The target is the SsrA-binding protein of Mycoplasmopsis agalactiae; the chain shown may be one domain of it.

Target sequence: MKVISENRKGLYGYKIIEKHEAGISLLGWEVKSARAQTVNLTNSYIFFKKGELFLCNANFAKYMLLKVEEDRDRKLLMHKKEIIRLKNKLDRLSSTTIKPTKIYFNNKSKIKVEIALVQGMNRADKREDLKKRDNEKYMQKVKSNYL

Starting binder, a minibinder of 84 residues: SYLSEEEIEELLEIADKKLAEAGIPEEIRQKALEAFRQMLEEAQEGYADPQDYAEPLKGKGLSEEQYLEIEVLAYDLLNYMEAQ

The predicted pose of the binder on its target:
Amino acid sequence: MKVISENRKGLYGYKIIEKHEAGISLLGWEVKSARAQTVNLTNSYIFFKKGELFLCNANFAKYMLLKVEEDRDRKLLMHKKEIIRLKNKLDRLSSTTIKPTKIYFNNKSKIKVEIALVQGMNRADKREDLKKRDNEKYMQKVKSNYL
Amino acid sequence: SYLSEEEIEELLEIADKKLAEAGIPEEIRQKALEAFRQMLEEAQEGYADPQDYAEPLKGKGLSEEQYLEIEVLAYDLLNYMEAQ
């Protein structure tokens, strides 16, 4: 596994409940951008549309100086059963959302996106998690995330 | 988004031309076209990851650039079908 980009800041203040590996629908030039490892997942998010999951606001750098939709919404490739199950959990579990965590090459060098069902931590849980940290910089990052 | 068998064949003819332009030998092109057909058929029933259909063609005397063109084309075909 080789990580291309992570969405670490987007996960601060959240407890990870479960993770899923998904494929991603790409245009030809976006495949070349991903193989060149010129993808930025920072500030990206997941959106439900017409029964599908989309990776939004992920930047794929273009090959040339041409202006293209570098941040277009991109459908995740996953089984409908998985999408339905995630939607049902979001409907049942309070303070939950789905966030992209990383884009990477798996063991067969395939482009994959990891998404996570996450739950916002209450103040007590956040304090306990911070006590387990030994890095003042981490605590500052958590505060800047504006939970 | 459904494609008729005739529409799939038309796409595969275009794909074959693009693979030939990339210098891919005929034997490998035929394997790629069959993989693309399976990909398009599976996607109509659920989903398909284009990489799963391109990956078996990796190596086989192809340059990295030639393989990338197969992978790119698999993605482009799926995007075309889903835009219909």
């Amino acid at each position: 596994m080789k990580v291309i980009s992570e969405n670490r800041k987007g996960l601060y203040g959240y407890k990870i409940i479960e993770k899923h590996e998904a494929g991603i629908s790409l245009l030809g030039w976006e495949v070349k951008s991903a193989r060149a490892q010129t993808v930025n997942l920072t500030n990206s998010y997941i959106f439900f549309k017409k029964g599908e999951l989309f990776l939004c606001n992920a930047n794929f750098a273009k090959y040339m100086l041409l202006k293209v939709e570098e941040d277009r919404d991109r459908k995740l490739l996953m089984h409908k059963k998985e999408i339905i199950r995630l939607k049902n959990k979001l409907d049942r579990l309070s303070s939950t959302t789905i966030k992209p965590t990383k884009i990477y090459f798996n063991n067969k060098s395939k482009i994959k996106v990891e998404i996570a069902l996450v739950q916002g931590m209450n103040r007590a849980d956040k304090r306990e998690d911070l006590k387990k940290r030994d890095n003042e910089k981490y605590m500052q990052k958590v505060k800047s995330n504006y939970l | 988004s459904y494609l008729s068998e005739e529409e799939i064949e038309e796409l595969l003819e275009i794909a074959d031309k693009k693979l030939a332009e990339a210098g891919i030998p005929e034997e490998i092109r035929q394997k790629a076209l069959e993989a693309f057909r399976q990909m398009l058929e599976e996607a109509q029933e659920g989903y398909a990851d284009p990489q799963d259909y391109a990956e078996p063609l990796k190596g086989k005397g192809l340059s990295e650039e030639q393989y990338l063109e197969i992978e790119v084309l698999a993605y482009d075909l799926l995007n075309y079908m889903e835009a219909q």

Structures and outcomes alike are computed, not measured: each change in binding reflects how a structure prediction model rates that variant's interface.

The starting design serves as the first template. The first mutant carries Glu55→Ile, in the binder's third helix, and Glu69→Tyr, in its fourth. Together they are predicted to diminish binding greatly, so the template stays as it is. In the template, Glu55 lies against the target's Lys110, and Glu69 forms a salt bridge with the target's Lys32. Ile55 still touches Lys110, but Tyr69 has no lasting contact with the target. Neither new side chain carries a negative charge to offer a lysine, which may be part of the loss, though the pair cannot be separated.

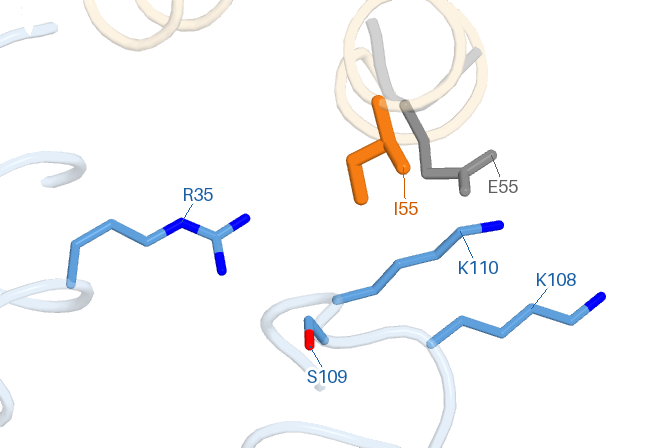
Glu55→Ile in close-up, with the old side chain in gray, the new one in orange and the target's Arg35, Lys108, Ser109 and Lys110 in blue. Each close-up shows one of several predicted models, with close polar atoms joined by dashes; only those that persist from model to model count as bonds in the text.

The next mutant joins Tyr47→Thr, in the loop leading into the third helix, to Asp52→Glu, within that helix. Binding is predicted to fall sharply, and the template is kept. Tyr47 normally rests on the target's Leu77, Met78 and His79, while Asp52 makes a salt bridge with the target's Lys110. The model no longer places either new residue with confidence. Threonine is much smaller than tyrosine and has no ring, so it probably covers less of that three-residue patch. Glutamate keeps the charge of aspartate but is longer, and its share of the loss is unknown.

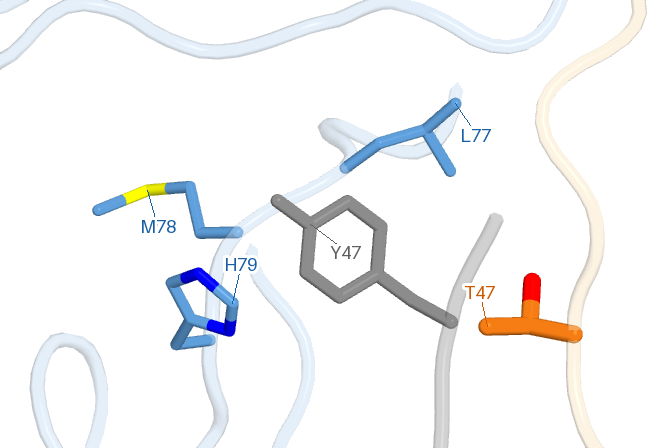
Tyr47→Thr beside the target's Leu77, Met78 and His79.

Ala48→Lys and Pro50→Asn come together in the following mutant, on either side of Asp49 where the loop meets the third helix. The pair is predicted to diminish binding by a large margin, leaving the template unchanged. Both original residues make only slight contact with the target's Leu77, and the mutant has no reliable placement at either position. So little contact is at stake that it does not explain the size of the drop. One possibility is that a long, charged lysine is poorly suited to a place beside a leucine.

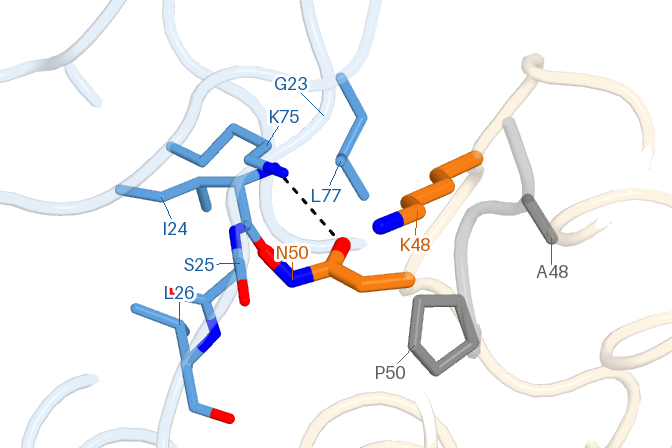
Pro50→Asn and Ala48→Lys, with the target's Gly23, Ile24, Ser25, Leu26, Lys75 and Leu77.

Another mutant has Asp49→Trp in the same loop and Leu68→Gln near the start of the fourth helix. A large loss of binding is predicted, and neither replacement is carried forward. Asp49 does two jobs in the template: it touches the target's Leu77 and forms a salt bridge with the target's Lys112. Leu68 lies along the target's Lys32. The predicted pose is uncertain at both sites. Tryptophan is large and uncharged, so it cannot restore the ionic pairing with Lys112, a likely contributor to the loss.

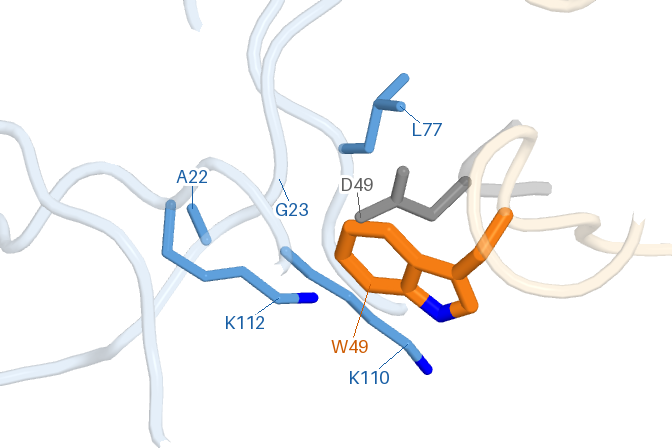
Asp49→Trp near the target's Ala22, Gly23, Leu77, Lys110 and Lys112.

Ala48→Val and Asp52→Gln make up the next mutant, one in the loop and one in the third helix. Much weaker binding is predicted, and the template stands. Ala48 only grazes the target's Leu77, whereas Asp52 holds its salt bridge with the target's Lys110. Neither new residue is modelled with confidence. Glutamine is polar but neutral, so the salt bridge cannot survive the replacement, and this plausibly accounts for some of the damage. The valine arrives at the same time, and its effect remains open.

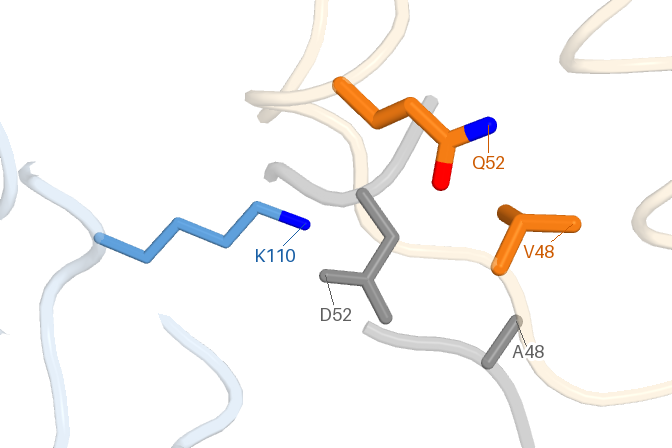
Asp52→Gln and Ala48→Val, with the target's Lys110.

Then comes a mutant with Asp49→Ile in the loop and Glu69→Trp in the fourth helix. Its binding is predicted to be greatly diminished, so the template does not change. Each replacement removes an acid that pairs with a lysine of the target: Asp49 with Lys112, and Glu69 with Lys32. Asp49 also loses its contact with the target's Leu77, and no trustworthy pose emerges for either newcomer. Isoleucine and tryptophan are both hydrophobic and neutral, and the loss of two charge pairings at once is a reasonable, if unproven, explanation.

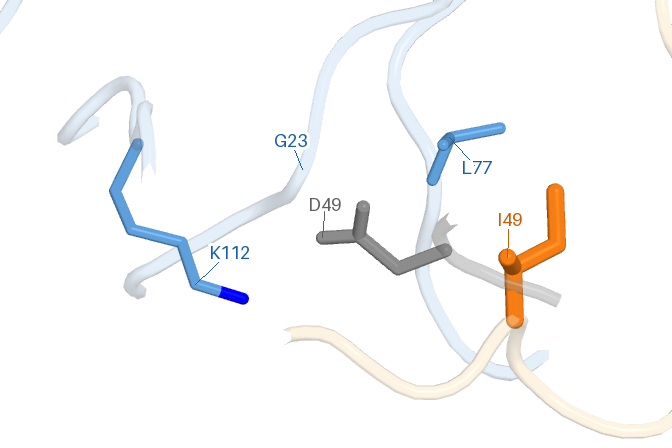
Asp49→Ile, with the variant laid onto the earlier design's pose, near the target's Gly23, Leu77 and Lys112.

Asp49→Glu, which keeps the negative charge, is paired with Glu55→Phe in the third helix. The model again predicts a steep loss of binding, and the template is retained. Yet Glu49 keeps both of aspartate's contacts, touching the target's Leu77 and pairing with its Lys112. Phe55 still lies against the target's Lys110 and adds contact with Lys108. On contacts alone this mutant looks no poorer than the template, so they do not explain the result. What is certain is that phenylalanine puts a neutral ring among lysines where an acid had been.

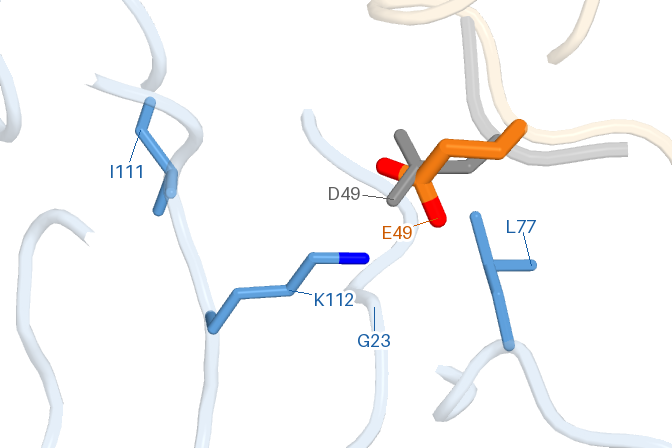
Asp49→Glu beside the target's Gly23, Leu77, Ile111 and Lys112.

The next mutant contains Asp49→Thr in the loop and Glu71→Asp in the middle of the fourth helix. It too is predicted to diminish binding greatly, and the template remains. Glu71 touches the target's Val31 and forms a salt bridge with the target's Arg35; Asp49 has its contacts with Leu77 and Lys112. Confidence in the pose is lost at both positions. Threonine has no charge for Lys112. Aspartate does keep the charge at position 71 but is shorter than glutamate, so it may not reach Arg35 as well.

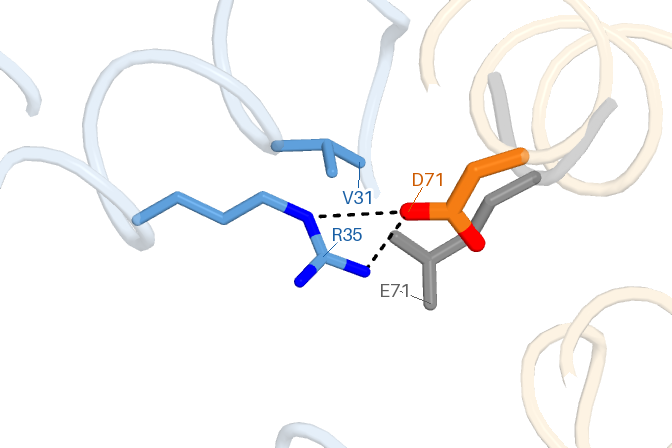
Glu71→Asp with the target's Val31 and Arg35.

Leu73→Val and Tyr75→Asn fall two residues apart in the fourth helix. This mutant is predicted to boost binding, and it becomes the new template, with both replacements carried forward. Residue 73 has no lasting contact with the target either before or after. Asn75 keeps the contacts of Tyr75 with the target's Leu26 and Val31, despite being much smaller. Elsewhere, the salt bridge from Glu69 to the target's Lys32 disappears, as does the contact of Val72 with Val31. The listed contacts therefore do not account for the gain; a less bulky side chain at position 75 may simply fit more easily.

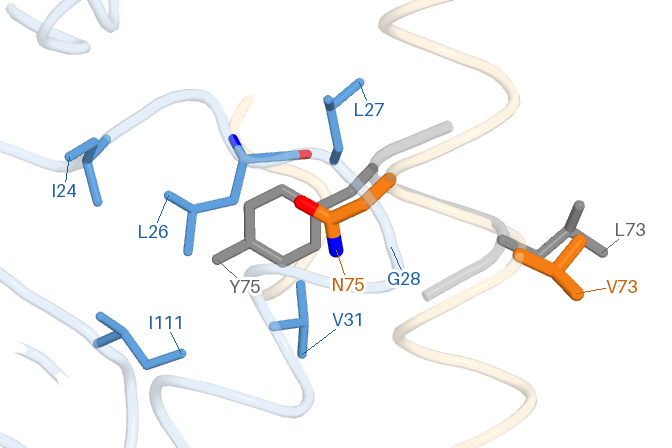
Tyr75→Asn and Leu73→Val, with the target's Ile24, Leu26, Leu27, Gly28, Val31 and Ile111.

On this new template, Leu68→Phe and Asn79→Phe place two aromatic rings along the fourth helix. Binding is predicted to drop heavily, and both are left behind. Phe68 actually widens its contacts, from the target's Lys32 alone to Val31, Lys32 and Arg35. Phe79 gives up Asn79's hydrogen bond to the backbone of the target's Leu26, keeps Leu27 and reaches Arg72. Glu55 gains a salt bridge with the target's Lys110, but Gln51 loses its hydrogen bond to Arg35, and Asn75 its contact with Leu26. Perhaps the bulky rings disturb neighbouring contacts more than they add.

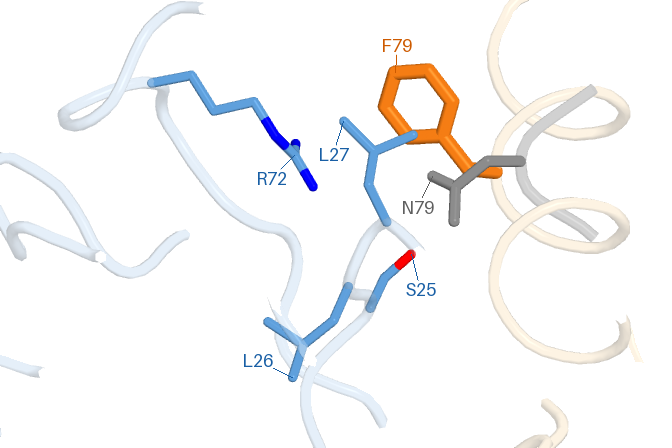
Asn79→Phe beside the target's Ser25, Leu26, Leu27 and Arg72.

A further mutant brings in two positive charges on the fourth helix, Asn75→Arg and Glu82→Lys. The prediction is a marked loss of binding, with no change to the template. Asn75 rests on the target's Leu26 and Val31, and Glu82 forms a salt bridge with the target's Lys75. The model is unsure of the pose at both sites. Lysine at position 82 would face another lysine, turning attraction into repulsion, while arginine brings length and charge to a spot bordered by hydrophobic residues. Either could contribute.

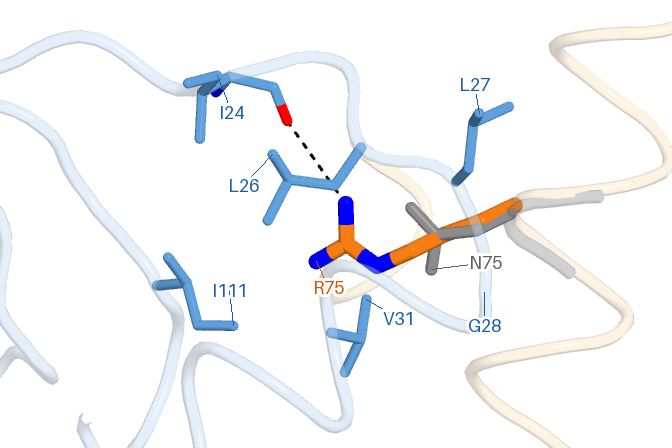
Asn75→Arg near the target's Ile24, Leu26, Leu27, Gly28, Val31 and Ile111.

Lys58→Tyr, in the loop between the third and fourth helices, is combined with Glu71→Lys. This mutant is predicted to bind far less well, and the template holds. Lys58 makes only marginal contact with the target's Ser109. Glu71 is more engaged, touching the target's Val31 and pairing with its Arg35. Neither replacement has a dependable position in the prediction. Lysine at 71 sets positive against positive opposite Arg35, a plausible source of trouble, though the tyrosine's part cannot be excluded.

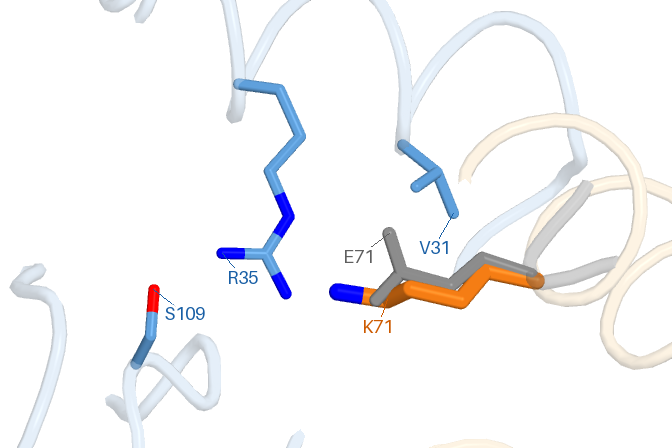
Glu71→Lys, with the variant laid onto the earlier design's pose, near the target's Val31, Arg35 and Ser109.

Val72→Ala and Asn79→Ala trim two side chains in the fourth helix. The trimmed mutant is predicted to boost binding and becomes the template, adding both alanines to Val73 and Asn75. Ala72 keeps contact with the target's Gly28 but gives up Lys32. Ala79 loses the hydrogen bond to the backbone of Leu26 and only brushes the target's Ser25, Leu26 and Leu27. Meanwhile Glu55 and Glu69 form salt bridges with the target's Lys110 and Lys32, and the binder's Leu78 now meets the target's Leu77. Asn75 loses Leu26. Smaller side chains may let the helix settle so that these other contacts form.

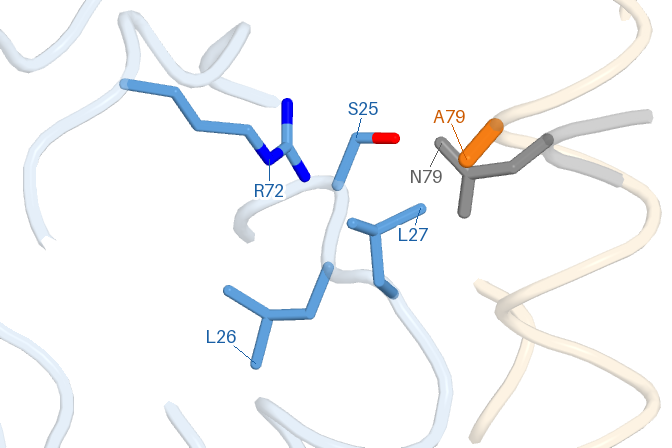
Asn79→Ala beside the target's Ser25, Leu26, Leu27 and Arg72.

In the next mutant, two aspartates are each lengthened to glutamate: Asp49→Glu in the loop and Asp76→Glu in the fourth helix. Greatly diminished binding is predicted, so the template is untouched. Asp49 still touches the target's Leu77 and pairs with Lys112, and Asp76 makes a hydrogen bond to the backbone of the target's Gly28. The mutant's pose is not credible at either point. Charge is conserved at both, so length is the obvious difference, and the longer side chain may suit the site near Gly28 less well.

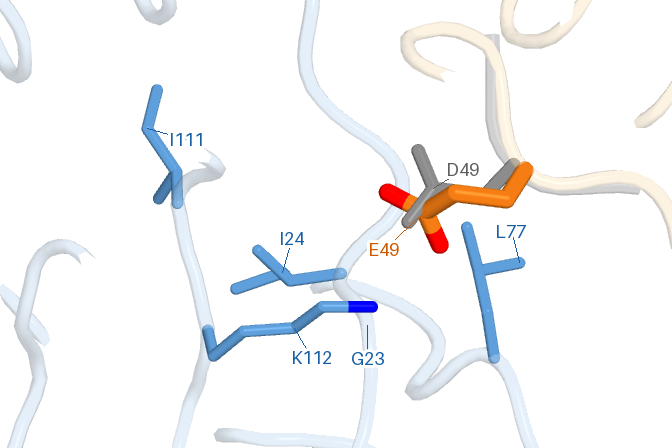
Asp49→Glu, with the variant laid onto the earlier design's pose, near the target's Gly23, Ile24, Leu77, Ile111 and Lys112.

Asp49→Ser and Glu71→Met remove one acid from the loop and one from the fourth helix. The model predicts a large decline in binding, and the template is kept. The two acids pair with the target's Lys112 and Arg35, and also touch Leu77 and Val31 respectively. Neither serine nor methionine is placed with confidence. Both are neutral, so neither can rebuild a salt bridge. That is a sensible reading of the decline, although it does not show which position matters more.

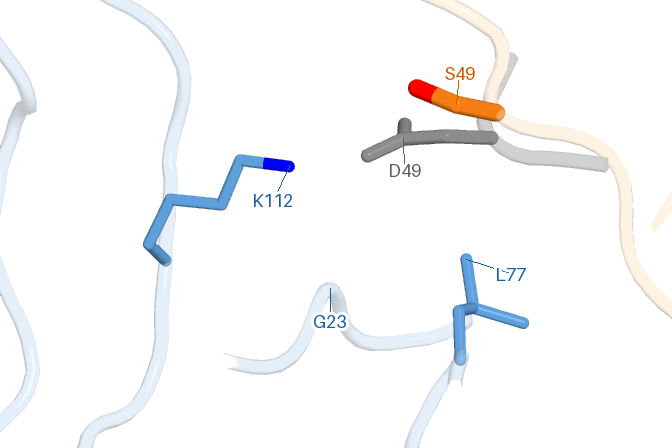
Asp49→Ser, with the variant laid onto the earlier design's pose, near the target's Gly23, Leu77 and Lys112.

Glu42→Asp, in the second helix, joins Glu82→Leu, near the end of the fourth. This mutant is predicted to boost binding, and both replacements enter the template. Residue 42 has no lasting contact with the target before or after. Glu82 had a hydrogen bond to the target's Ser25 and a salt bridge with its Lys75; Leu82 merely skims Ser25, Lys75 and Leu77. The gain thus comes despite fewer polar contacts, and the contacts do not explain it. A hydrophobic side chain near Leu77 is at least compatible with that part of the surface.

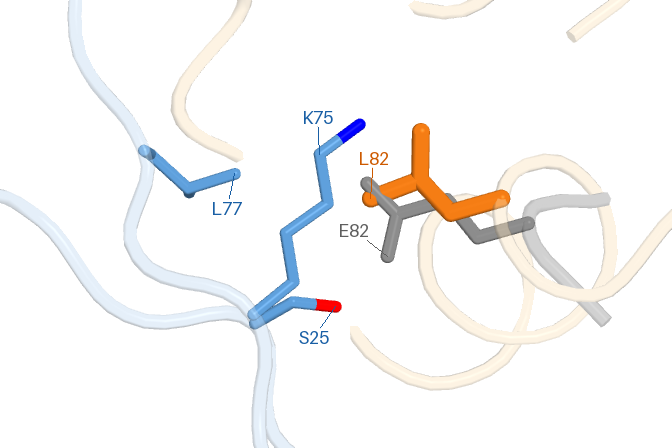
Glu82→Leu with the target's Ser25, Lys75 and Leu77.

Back in the loop, Tyr47→Phe is tried with Asp49→Met. Binding is predicted to weaken greatly, and the template stays. Tyr47 covers the target's Leu77, Met78 and His79, and Asp49 pairs with Lys112 while touching Leu77. The model finds no convincing placement for either new residue. Phenylalanine keeps the ring and lacks only tyrosine's hydroxyl, whereas methionine loses the charge altogether. The missing salt bridge is the easier loss to understand, but the pair leaves the question unsettled.

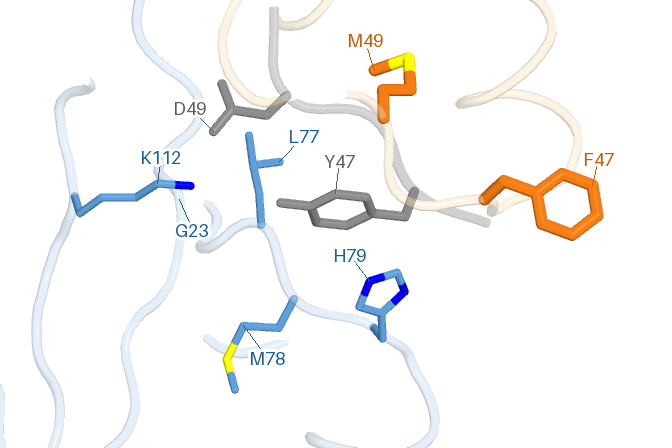
Tyr47→Phe and Asp49→Met, with the variant laid onto the earlier design's pose, near the target's Gly23, Leu77, Met78, His79 and Lys112.

The last mutant has Leu68→Ala and Asn75→Glu, both in the fourth helix. It is predicted to diminish binding greatly, and neither is adopted. Leu68 lies along the target's Lys32 and Arg35, and Asn75 touches Val31. Both contacts become uncertain. Alanine offers much less surface than leucine, and glutamate brings a charge next to a valine; either might contribute.

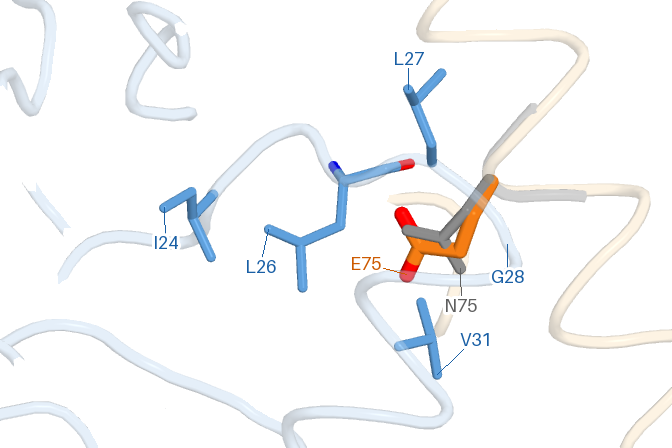
Asn75→Glu beside the target's Ile24, Leu26, Leu27, Gly28 and Val31.

The best design is therefore the template that came from Glu42→Asp and Glu82→Leu. It also carries Val72→Ala, Leu73→Val, Tyr75→Asn and Asn79→Ala, and is predicted to bind far better than the starting design.

Final binder: SYLSEEEIEELLEIADKKLAEAGIPEEIRQKALEAFRQMLEDAQEGYADPQDYAEPLKGKGLSEEQYLEIEAVANDLLAYMLAQ

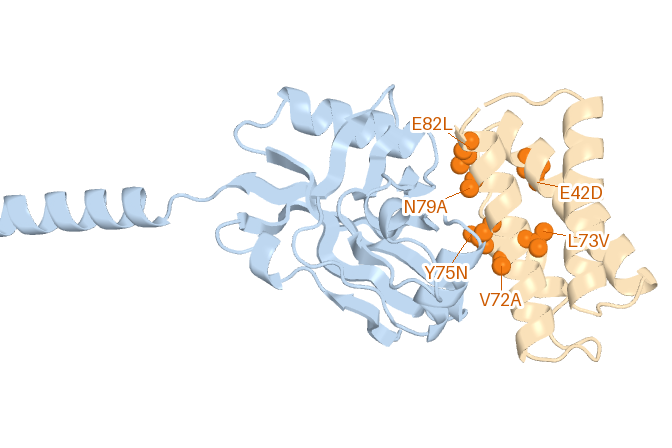
The whole final complex, with the target in pale blue, the binder in pale orange and the side chains that differ from the start as orange spheres.

The predictions favor a binder that answers this target's basic surface with well-placed acids. In the final model, Asp49 pairs with Lys112, Asp52 and Glu55 with Lys110, Glu69 with Lys32, and Glu71 with Arg35. Every replacement tried at these positions belongs to a mutant with a large predicted loss, including swaps between aspartate and glutamate. Length may therefore matter as well as charge, though no single replacement was tested alone. Asp76, which bonds to the backbone of Gly28, is also best left as it is.

Around the acids, Tyr47 covers Leu77, Met78 and His79, and Leu68 lies along Lys32 and Arg35. The predictions favor keeping an aromatic residue with its hydroxyl at 47 and a leucine at 68, where larger, smaller and polar substitutes all appear in weakened mutants. Gln51, never varied, hydrogen-bonds to Arg35 and to the backbone of Ile111, and is worth keeping.

The face of the fourth helix near Leu26, Leu27, Gly28 and Val31 seems to want modest side chains: alanine at 72 and 79, and neutral asparagine at 75. Phenylalanine at 79 and a charge at 75 are best avoided. At 82, leucine is favored over glutamate, and lysine looks unwise opposite Lys75. Because the replacements came in pairs, each of these lessons is a lead to test one residue at a time.